Student: How does a small protein grip a surface where greasy side chains lie among charged ones? It has to cover the former without stranding the latter away from water. That is the problem at this site on yphF, an ABC transporter periplasmic binding protein from Bacillaceae.

The target sequence is MTLKKLLLLTFALFLLTGCLYPDEQKAENQVPYKEQILSVQHAVVQYRLENQALPVQQREAETNVFQQNVVNFQKLIPKYLQQPPGNSFESGGIFQYVLVNVEEDPQVKLIDLTMTRGIQEFQRAVNEYRRKNRFAPVQEVVATGVFLLDHEKLNLKEQPTVKSPFHPDHRLPLFIDGDGQVIVDYTIDIIYALNKFEHSYSEGDDVRGILIDNFLFIPAYSVPYTLEEGMVVFSGR

The starting 73-residue minibinder is MSKEEKKIFKELKKTLKEMVENIDKYSKEEIKEILEFYVKVLGVGFLLKDIIEGIDELSKEELKEIFKEIIKL

Backbone model:
């Protein structure tokens, strides 16, 4: 009797300690991502020098600028890279490898695909409601082309959010753009980064650059942001 | 939204309110043309595209209910 109660308490404590590896530890373990990014970066540079082209996939109606230049590992293997990185989507991992700054100095960055599930679930709910009701359940027009939806009309218990790839404590709201596509609100991450890193942004600049320049990830599913009277706002473009 | 877009959105709401009160004075084709104008001039054209696409499938009573939802914004 006493031994069984002690075993139950020990088991319960063990279950609690099983959460000692929080998302914070995952975020701080970026060195493995950086080594794999640098390997792909080197391969992309060599491919570009030899072929006068970028090793990217063909993308059709892609509207998000950060998702247009997905790395095509088939073009890199075997001459420039032996295999896709183990953490890549192509190898069964959770990261999509993309290129940014492709006109000047192509840089390899990551998209964290774990956010994609939450985005796709919300997109499906929105599309179903629109098909059934012939309009979108907009609660607020946040900015030009940025819409907050009434989550209760979508039969959701709370406003949908996703985990930030930029900060372990940030959850990012989901909105809808002018084409009816789910977008992620990175405002809290941008404010965090603008306060943390040196910069010279002014009104009219796309301040998403603070995330791209200082992290291994890009702000996937985003629209442009700028500064207006010192505040981070959607730029409306 | 910009100051200019906010003005146009307020005018859309006024137009929708007038149509709700006087729906029988408008044909569906006239309603469609009015909505198409606002799609061209507003960044909120997303609100109207589903209505335009499905207008032949919607009764005037259904249109009134949808317009009331947009007016609340």
């Amino acid at each position: 009797m006493t031994l069984k109660k002690l075993l139950l308490l020990t088991f319960a404590l063990f279950l609690l300690t099983g959460c000692l590896y929080p998302d914070e530890q995952k975020a701080e373990n970026q060195v493995p991502y950086k080594e794999q990014i640098l390997s792909v970066q080197h391969a992309v540079v060599q491919y570009r020098l030899e072929n006068q082209a970028l090793p990217v996939q063909q993308r059709e109606a892609e509207t998000n600028v950060f998702q247009q230049n997905v790395v095509n590992f088939q073009k890199l293997i075997p001459k420039y890279l032996q295999q896709p990185p183990g953490n890549s989507f192509e190898s069964g991992g959770i990261f999509q490898y993309v290129l940014v700054n492709v006109e000047e100095d192509p840089q390899v960055k990551l998209i964290d695909l774990t956010m994609t599930r939450g985005i796709q679930e919300f997109q499906r709910a929105v599309n179903e409601y629109r098909r059934k009701n012939r309009f979108a359940p907009v609660q607020e027009v946040v900015a030009t082309g940025v819409f907050l939806l009434d989550h209760e009309k979508l039969n959701l218990k709370e406003q949908p959010t996703v985990k930030s790839p930029f900060h372990p404590d940030h959850r990012l709201p989901l909105f809808i753009d002018g084409d009816g596509q789910v977008i992620v609100d990175y405002t809290i991450d941008i404010i965090y980064a603008l306060n943390k890193f040196e910069h010279s942004y002014s009104e009219g600049d796309d301040v998403r650059g603070i995330l791209i320049d200082n992290f291994l990830f890009i702000p996937a599913y985003s629209v442009p942001y700028t500064l207006e009277e010192g505040m981070v706002v959607f730029s409306g473009r | 939204m910009s100051k200019e877009e906010k003005k146009i959105f307020k005018e859309l709401k006024k137009t929708l309110k007038e149509m709700v009160e006087n729906i029988d004075k408008y044909s569906k084709e006239e309603i469609k043309e009015i909505l198409e104008f606002y799609v061209k001039v507003l960044g909120v054209g997303f609100l109207l595209k589903d209505i335009i696409e499905g207008i032949d499938e919607l009764s005037k009573e259904e249109l009134k209910e949808i317009f009331k939802e947009i007016i609340k914004l």

Tutor: All structures and outcomes here are model predictions, so experiments might show something different. Each trial mutates the incumbent, meaning the best binder so far, and is compared with it.

Student: If the binder carried F9G, would it bind more strongly?

Tutor: No, binding is predicted to be far weaker. F9, in the first helix, only grazes the target's V141, yet with glycine there is no reliable pose. So small a contact hardly explains that. Losing the ring and adding a flexible residue may undermine the binder's own fold.

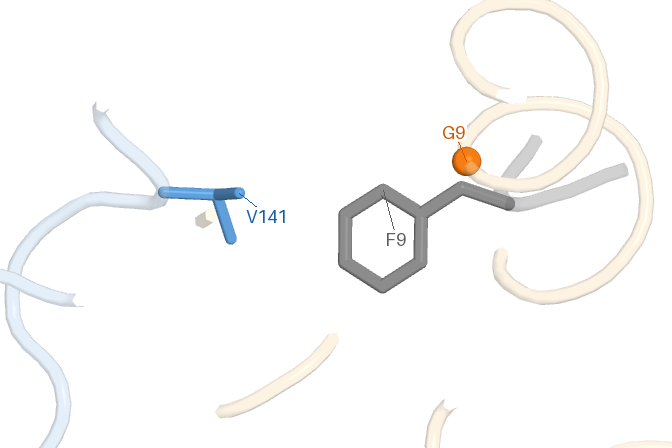
F9G beside target V141, with the old side chain gray, the new one orange and target residues blue. In every panel, a dashed line is a polar contact in that particular model; the text counts only contacts that most of the models share.

Student: Would L42E hurt the binder's grip?

Tutor: No, it is predicted to improve it greatly. This loop leucine has no steady contact with the target, whereas glutamate forms a salt bridge with the target's R237. The new charge pair seems to outweigh the loss of binder V44's packing on target F147. This variant becomes the incumbent.

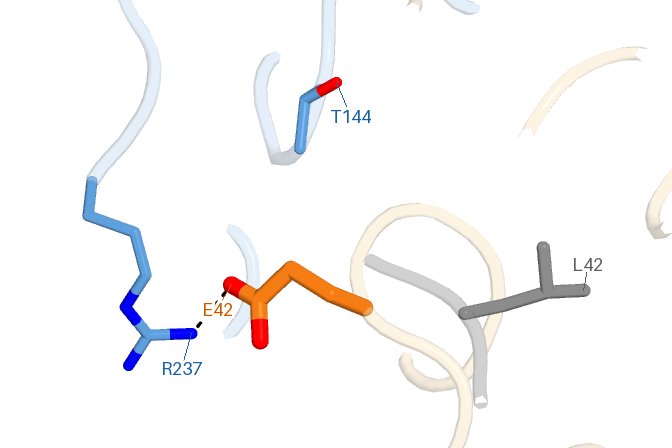
L42E with target T144 and R237.

Student: Should F46M be avoided?

Tutor: Yes, predicted binding drops sharply. F46, in the third helix, nestles among the target's R130, A136, V138, F147, I176, G178 and G180. Methionine keeps part of this but loses A136, V138 and I176. A slim, flexible chain apparently cannot fill the hydrophobic pocket as a broad ring does. F46 stays.

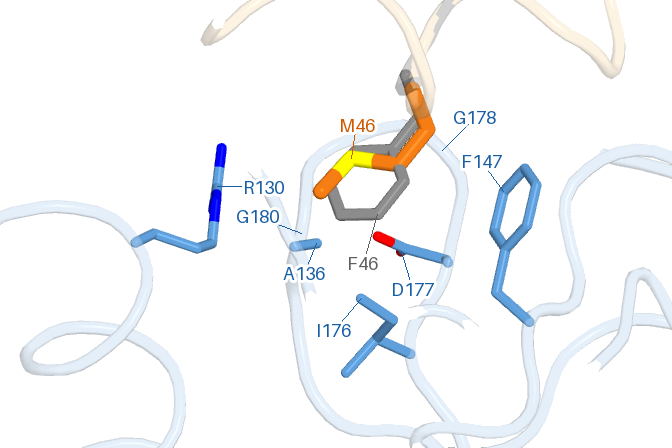
F46M among target R130, A136, F147, I176, G178 and G180.

Student: Would you expect M1K to loosen the hold?

Tutor: No, the modelled hold is about the same. The binder's N-terminal methionine rests on target V141, and lysine finds no lasting partner. That suggests the contact contributes little. The incumbent stands.

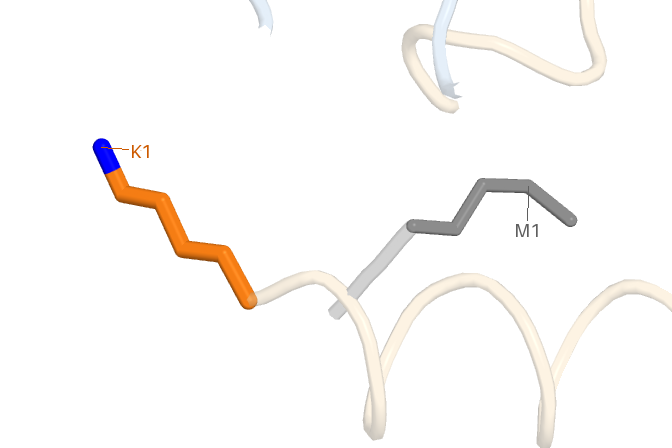
M1K, with the old binder laid onto the new pose and no target residue close enough to draw.

Student: How does K49L affect the thermodynamic favourability of binding?

Tutor: It is predicted to be essentially unaffected. K49, in the third helix, makes a salt bridge with target D179 and a hydrogen bond to the backbone of target G178. Leucine merely brushes G178. Perhaps water competes well for these polar groups, so pairing them earns little. We keep the lysine.

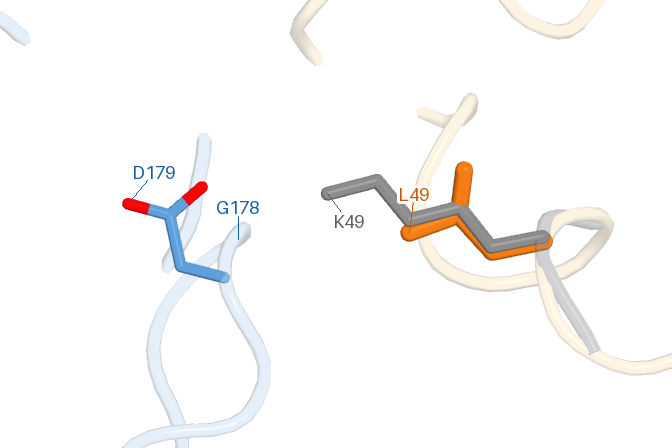
K49L near target G178 and D179.

Student: With E69Y, would binding get stronger?

Tutor: Yes, it is predicted to get stronger. E69, in the fourth helix, lies against target F135 and pairs with target K153. Tyrosine gives up the salt bridge but packs against F135, P137, V138 and K153, and hydrogen-bonds to the backbone of P137 and V138. A ring tipped with a hydroxyl plausibly suits this mix of nonpolar surface and exposed backbone. The incumbent now carries L42E+E69Y.

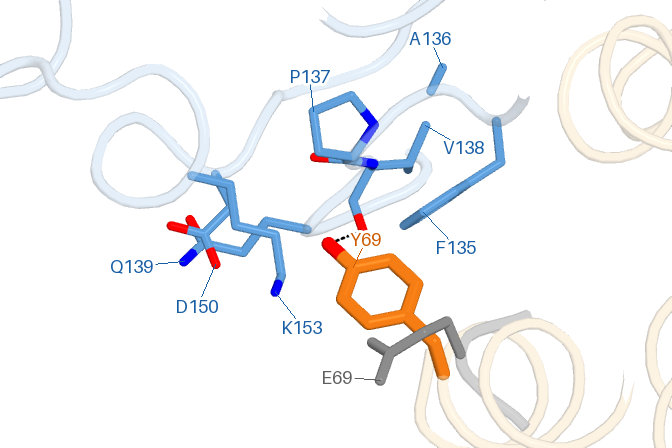
E69Y with target F135, P137, V138, D150 and K153.

Student: Does D50V harm the grip?

Tutor: Yes, it is predicted to weaken it severely. D50, in the third helix, sits against the target's R130, R134 and F135 and forms a salt bridge with R130. With valine, no dependable pose emerges. The likely reason is that a nonpolar side chain crowds these arginines without balancing their charge. D50 is retained.

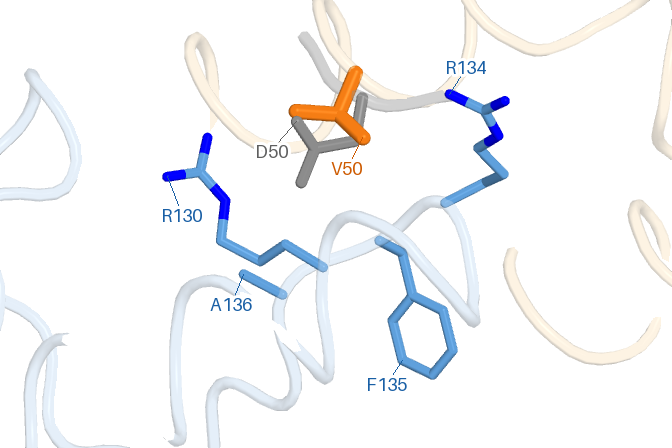
D50V laid onto the earlier design's pose, with target R130, R134, F135 and A136.

Student: Is E5D one to avoid?

Tutor: Not necessarily; it is predicted to be neutral. E5, in the first helix, both touches and hydrogen-bonds to target T144. The shorter aspartate keeps the bond but loses the packing, while binder M1 picks up contact with target A143. Either acid seems adequate, and the incumbent is unchanged.

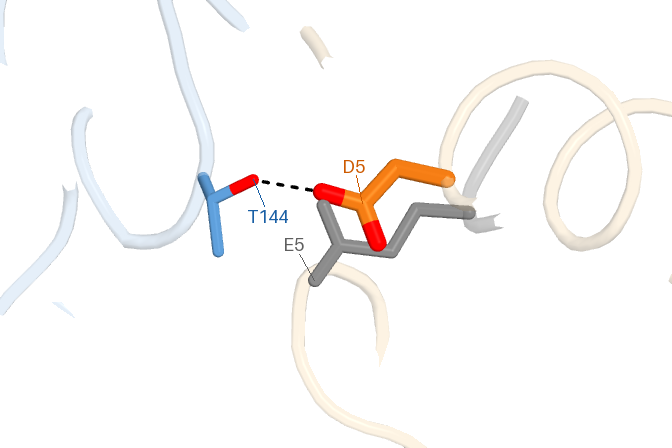
E5D beside target T144.

Student: Would E5D+G43S+L73Q loosen the hold?

Tutor: No, the predicted hold barely changes. D5 hydrogen-bonds to target T144, including its backbone. In the loop at binder position 43, serine only skims the target, much as glycine does. At the binder's C terminus, glutamine keeps leucine's contact with target Q139 but loses V138.

Elsewhere, binder M1 gains a backbone hydrogen bond with target V142, and binder I51 meets target F135. Binder Y69 lets go of target V138 and bonds to target D150. Gains and losses may cancel, and the set is not adopted.

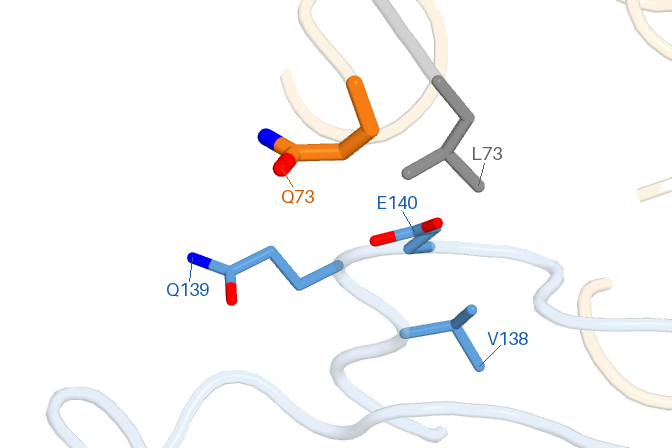
L73Q, from E5D+G43S+L73Q, with target V138, Q139 and E140.

Student: What does F37E+K40D+L73Q do to the favourability of binding?

Tutor: It goes up in the predictions. Binder positions 37, in the second helix, and 40, in the following loop, make no steady target contact before or after. Q73 again keeps target Q139 and loses V138. Binder I51 gains target F135, while binder Y69 gains a hydrogen bond to target D150 and loses the one to V138's backbone.

Similar shifts appear in the previous trial without benefit, so the contacts do not explain the gain. Added negative charge might suit the target's nearby arginines, but no single mutation can take the credit. All three join the incumbent.

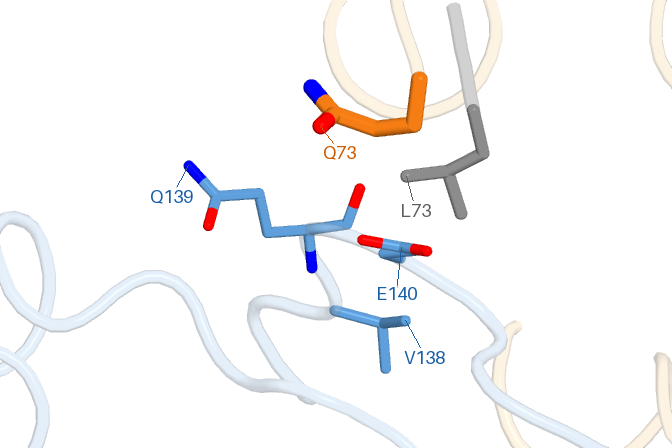
L73Q, from F37E+K40D+L73Q, with target V138, Q139 and E140.

Student: If the binder carried Y69R, would it bind more tightly?

Tutor: No, it is expected to bind far more weakly. Arginine keeps target F135 and hydrogen-bonds to N133, but loses tyrosine's contacts with P137, D150 and K153. The pose shifts, pulling binder E5 off target T144 and moving binder M1 from target V141 to V138 and Q139. Arginine probably cannot reproduce the ring's fit, and its charge may be unwelcome near K153. Y69 stays.

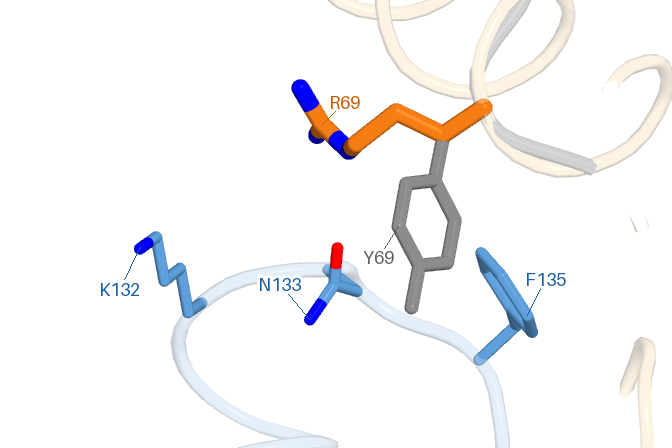
Y69R with target K132, N133 and F135, the old binder laid onto the new pose.

Student: Would E57I+I66N+Y69L hurt the grip?

Tutor: Yes, the modelled grip is much weaker. Isoleucine at 57, in the third helix, loses the salt bridge to target R134. Asparagine at 66, in the fourth, touches R134 in place of F135. Leucine at 69 swaps tyrosine's whole network for contact with target N133. Again the pose shifts, and the binder's N-terminal end leaves target V141 and T144. Loss of cover for F135 may contribute, but the blame cannot be divided among the mutations. None is kept.

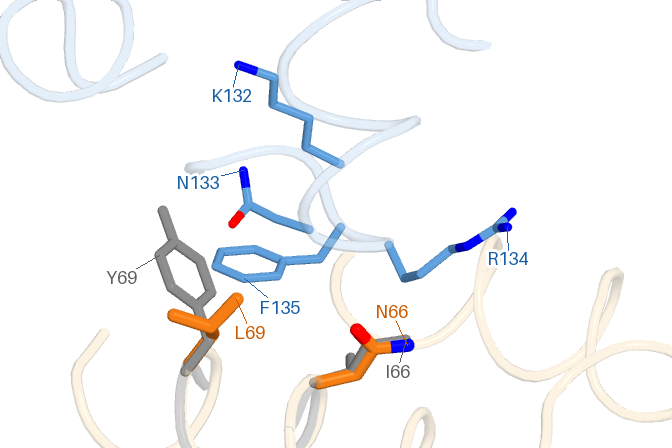
Y69L and I66N with target K132, N133, R134 and F135, the old binder laid onto the new pose.

Student: Should we avoid E57D?

Tutor: Not necessarily; predicted binding is about level. Aspartate preserves glutamate's salt bridge with target R134, perhaps because the flexible arginine can adjust to a shorter partner. The incumbent keeps E57.

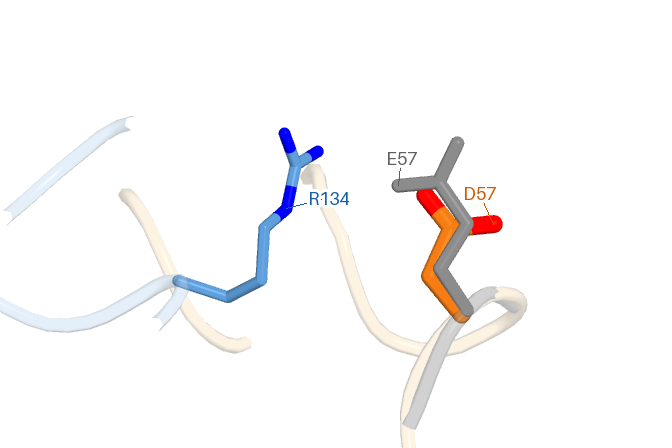
E57D beside target R134.

Student: Would you expect M1Y to loosen the hold?

Tutor: Yes, it is predicted to loosen. Tyrosine keeps methionine's contact with target V141 and adds A143, so the contacts do not account for the decline. Since lysine is tolerated here, the rigid ring may be an awkward fit. M1 remains.

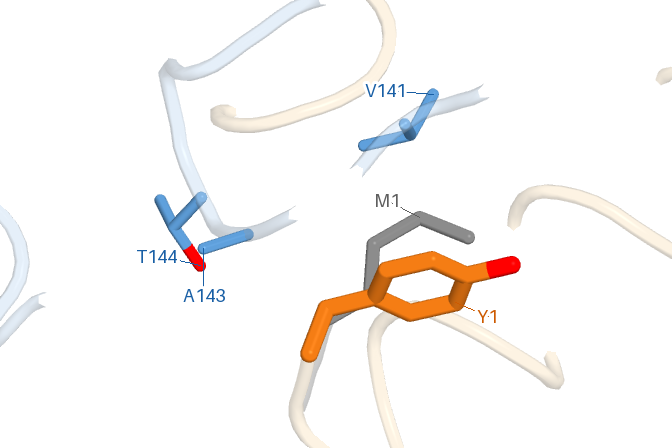
M1Y with target V141, A143 and T144.

Student: How is the favourability of binding affected by Y69N?

Tutor: Its computed value falls steeply. Asparagine only just reaches target F135 and loses P137, D150 and K153. The pose shifts much as with arginine, again detaching binder E5 from target T144. Asparagine can hydrogen-bond, but presumably lacks the reach and surface to span this patch. The incumbent holds.

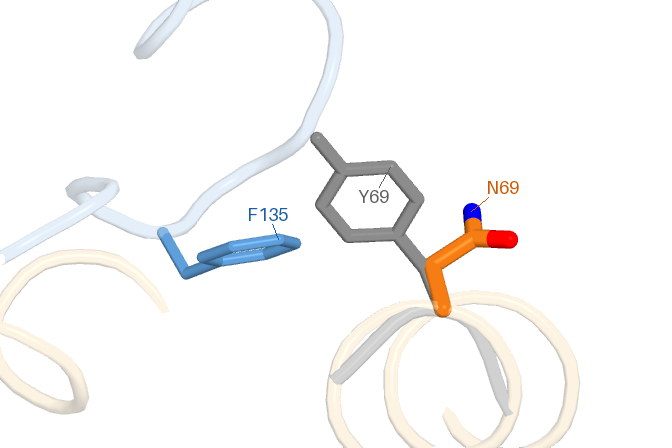
Y69N near target F135, the old binder laid onto the new pose.

Student: Which design comes out best overall?

Tutor: The one carrying F37E+K40D+L42E+E69Y+L73Q. It is predicted to bind far better than the start, and its interface is modelled with confidence.

Its sequence is MSKEEKKIFKELKKTLKEMVENIDKYSKEEIKEILEEYVDVEGVGFLLKDIIEGIDELSKEELKEIFKYIIKQ

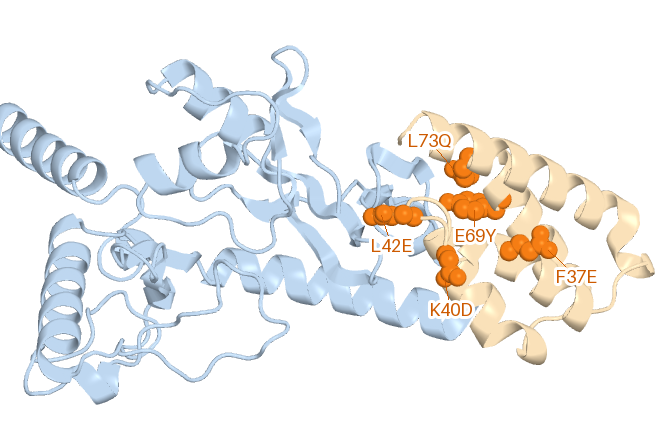
The final complex, with the target pale blue, the binder pale orange and side chains that differ from the start as orange spheres.

Student: So what does this target want from a binder?

Tutor: The predictions favor two aromatic anchors: phenylalanine at binder position 46, in the pocket around target F147 and I176, and tyrosine at 69, packing on target F135 and P137 while bonding to D150. They also favor acids facing the target's arginines, with glutamate at 42 for R237 and aspartate at 50 for R130.

Either acid serves at binder position 57, opposite target R134, and at 5, opposite T144. Position 49 tolerates leucine, and position 1 tolerates lysine. The acids at 37 and 40 and glutamine at 73 are supported only as a group.

The predictions argue against methionine at 46, valine at 50, arginine or asparagine at 69, tyrosine at 1, and glycine at 9, where phenylalanine seems to matter despite hardly meeting the target.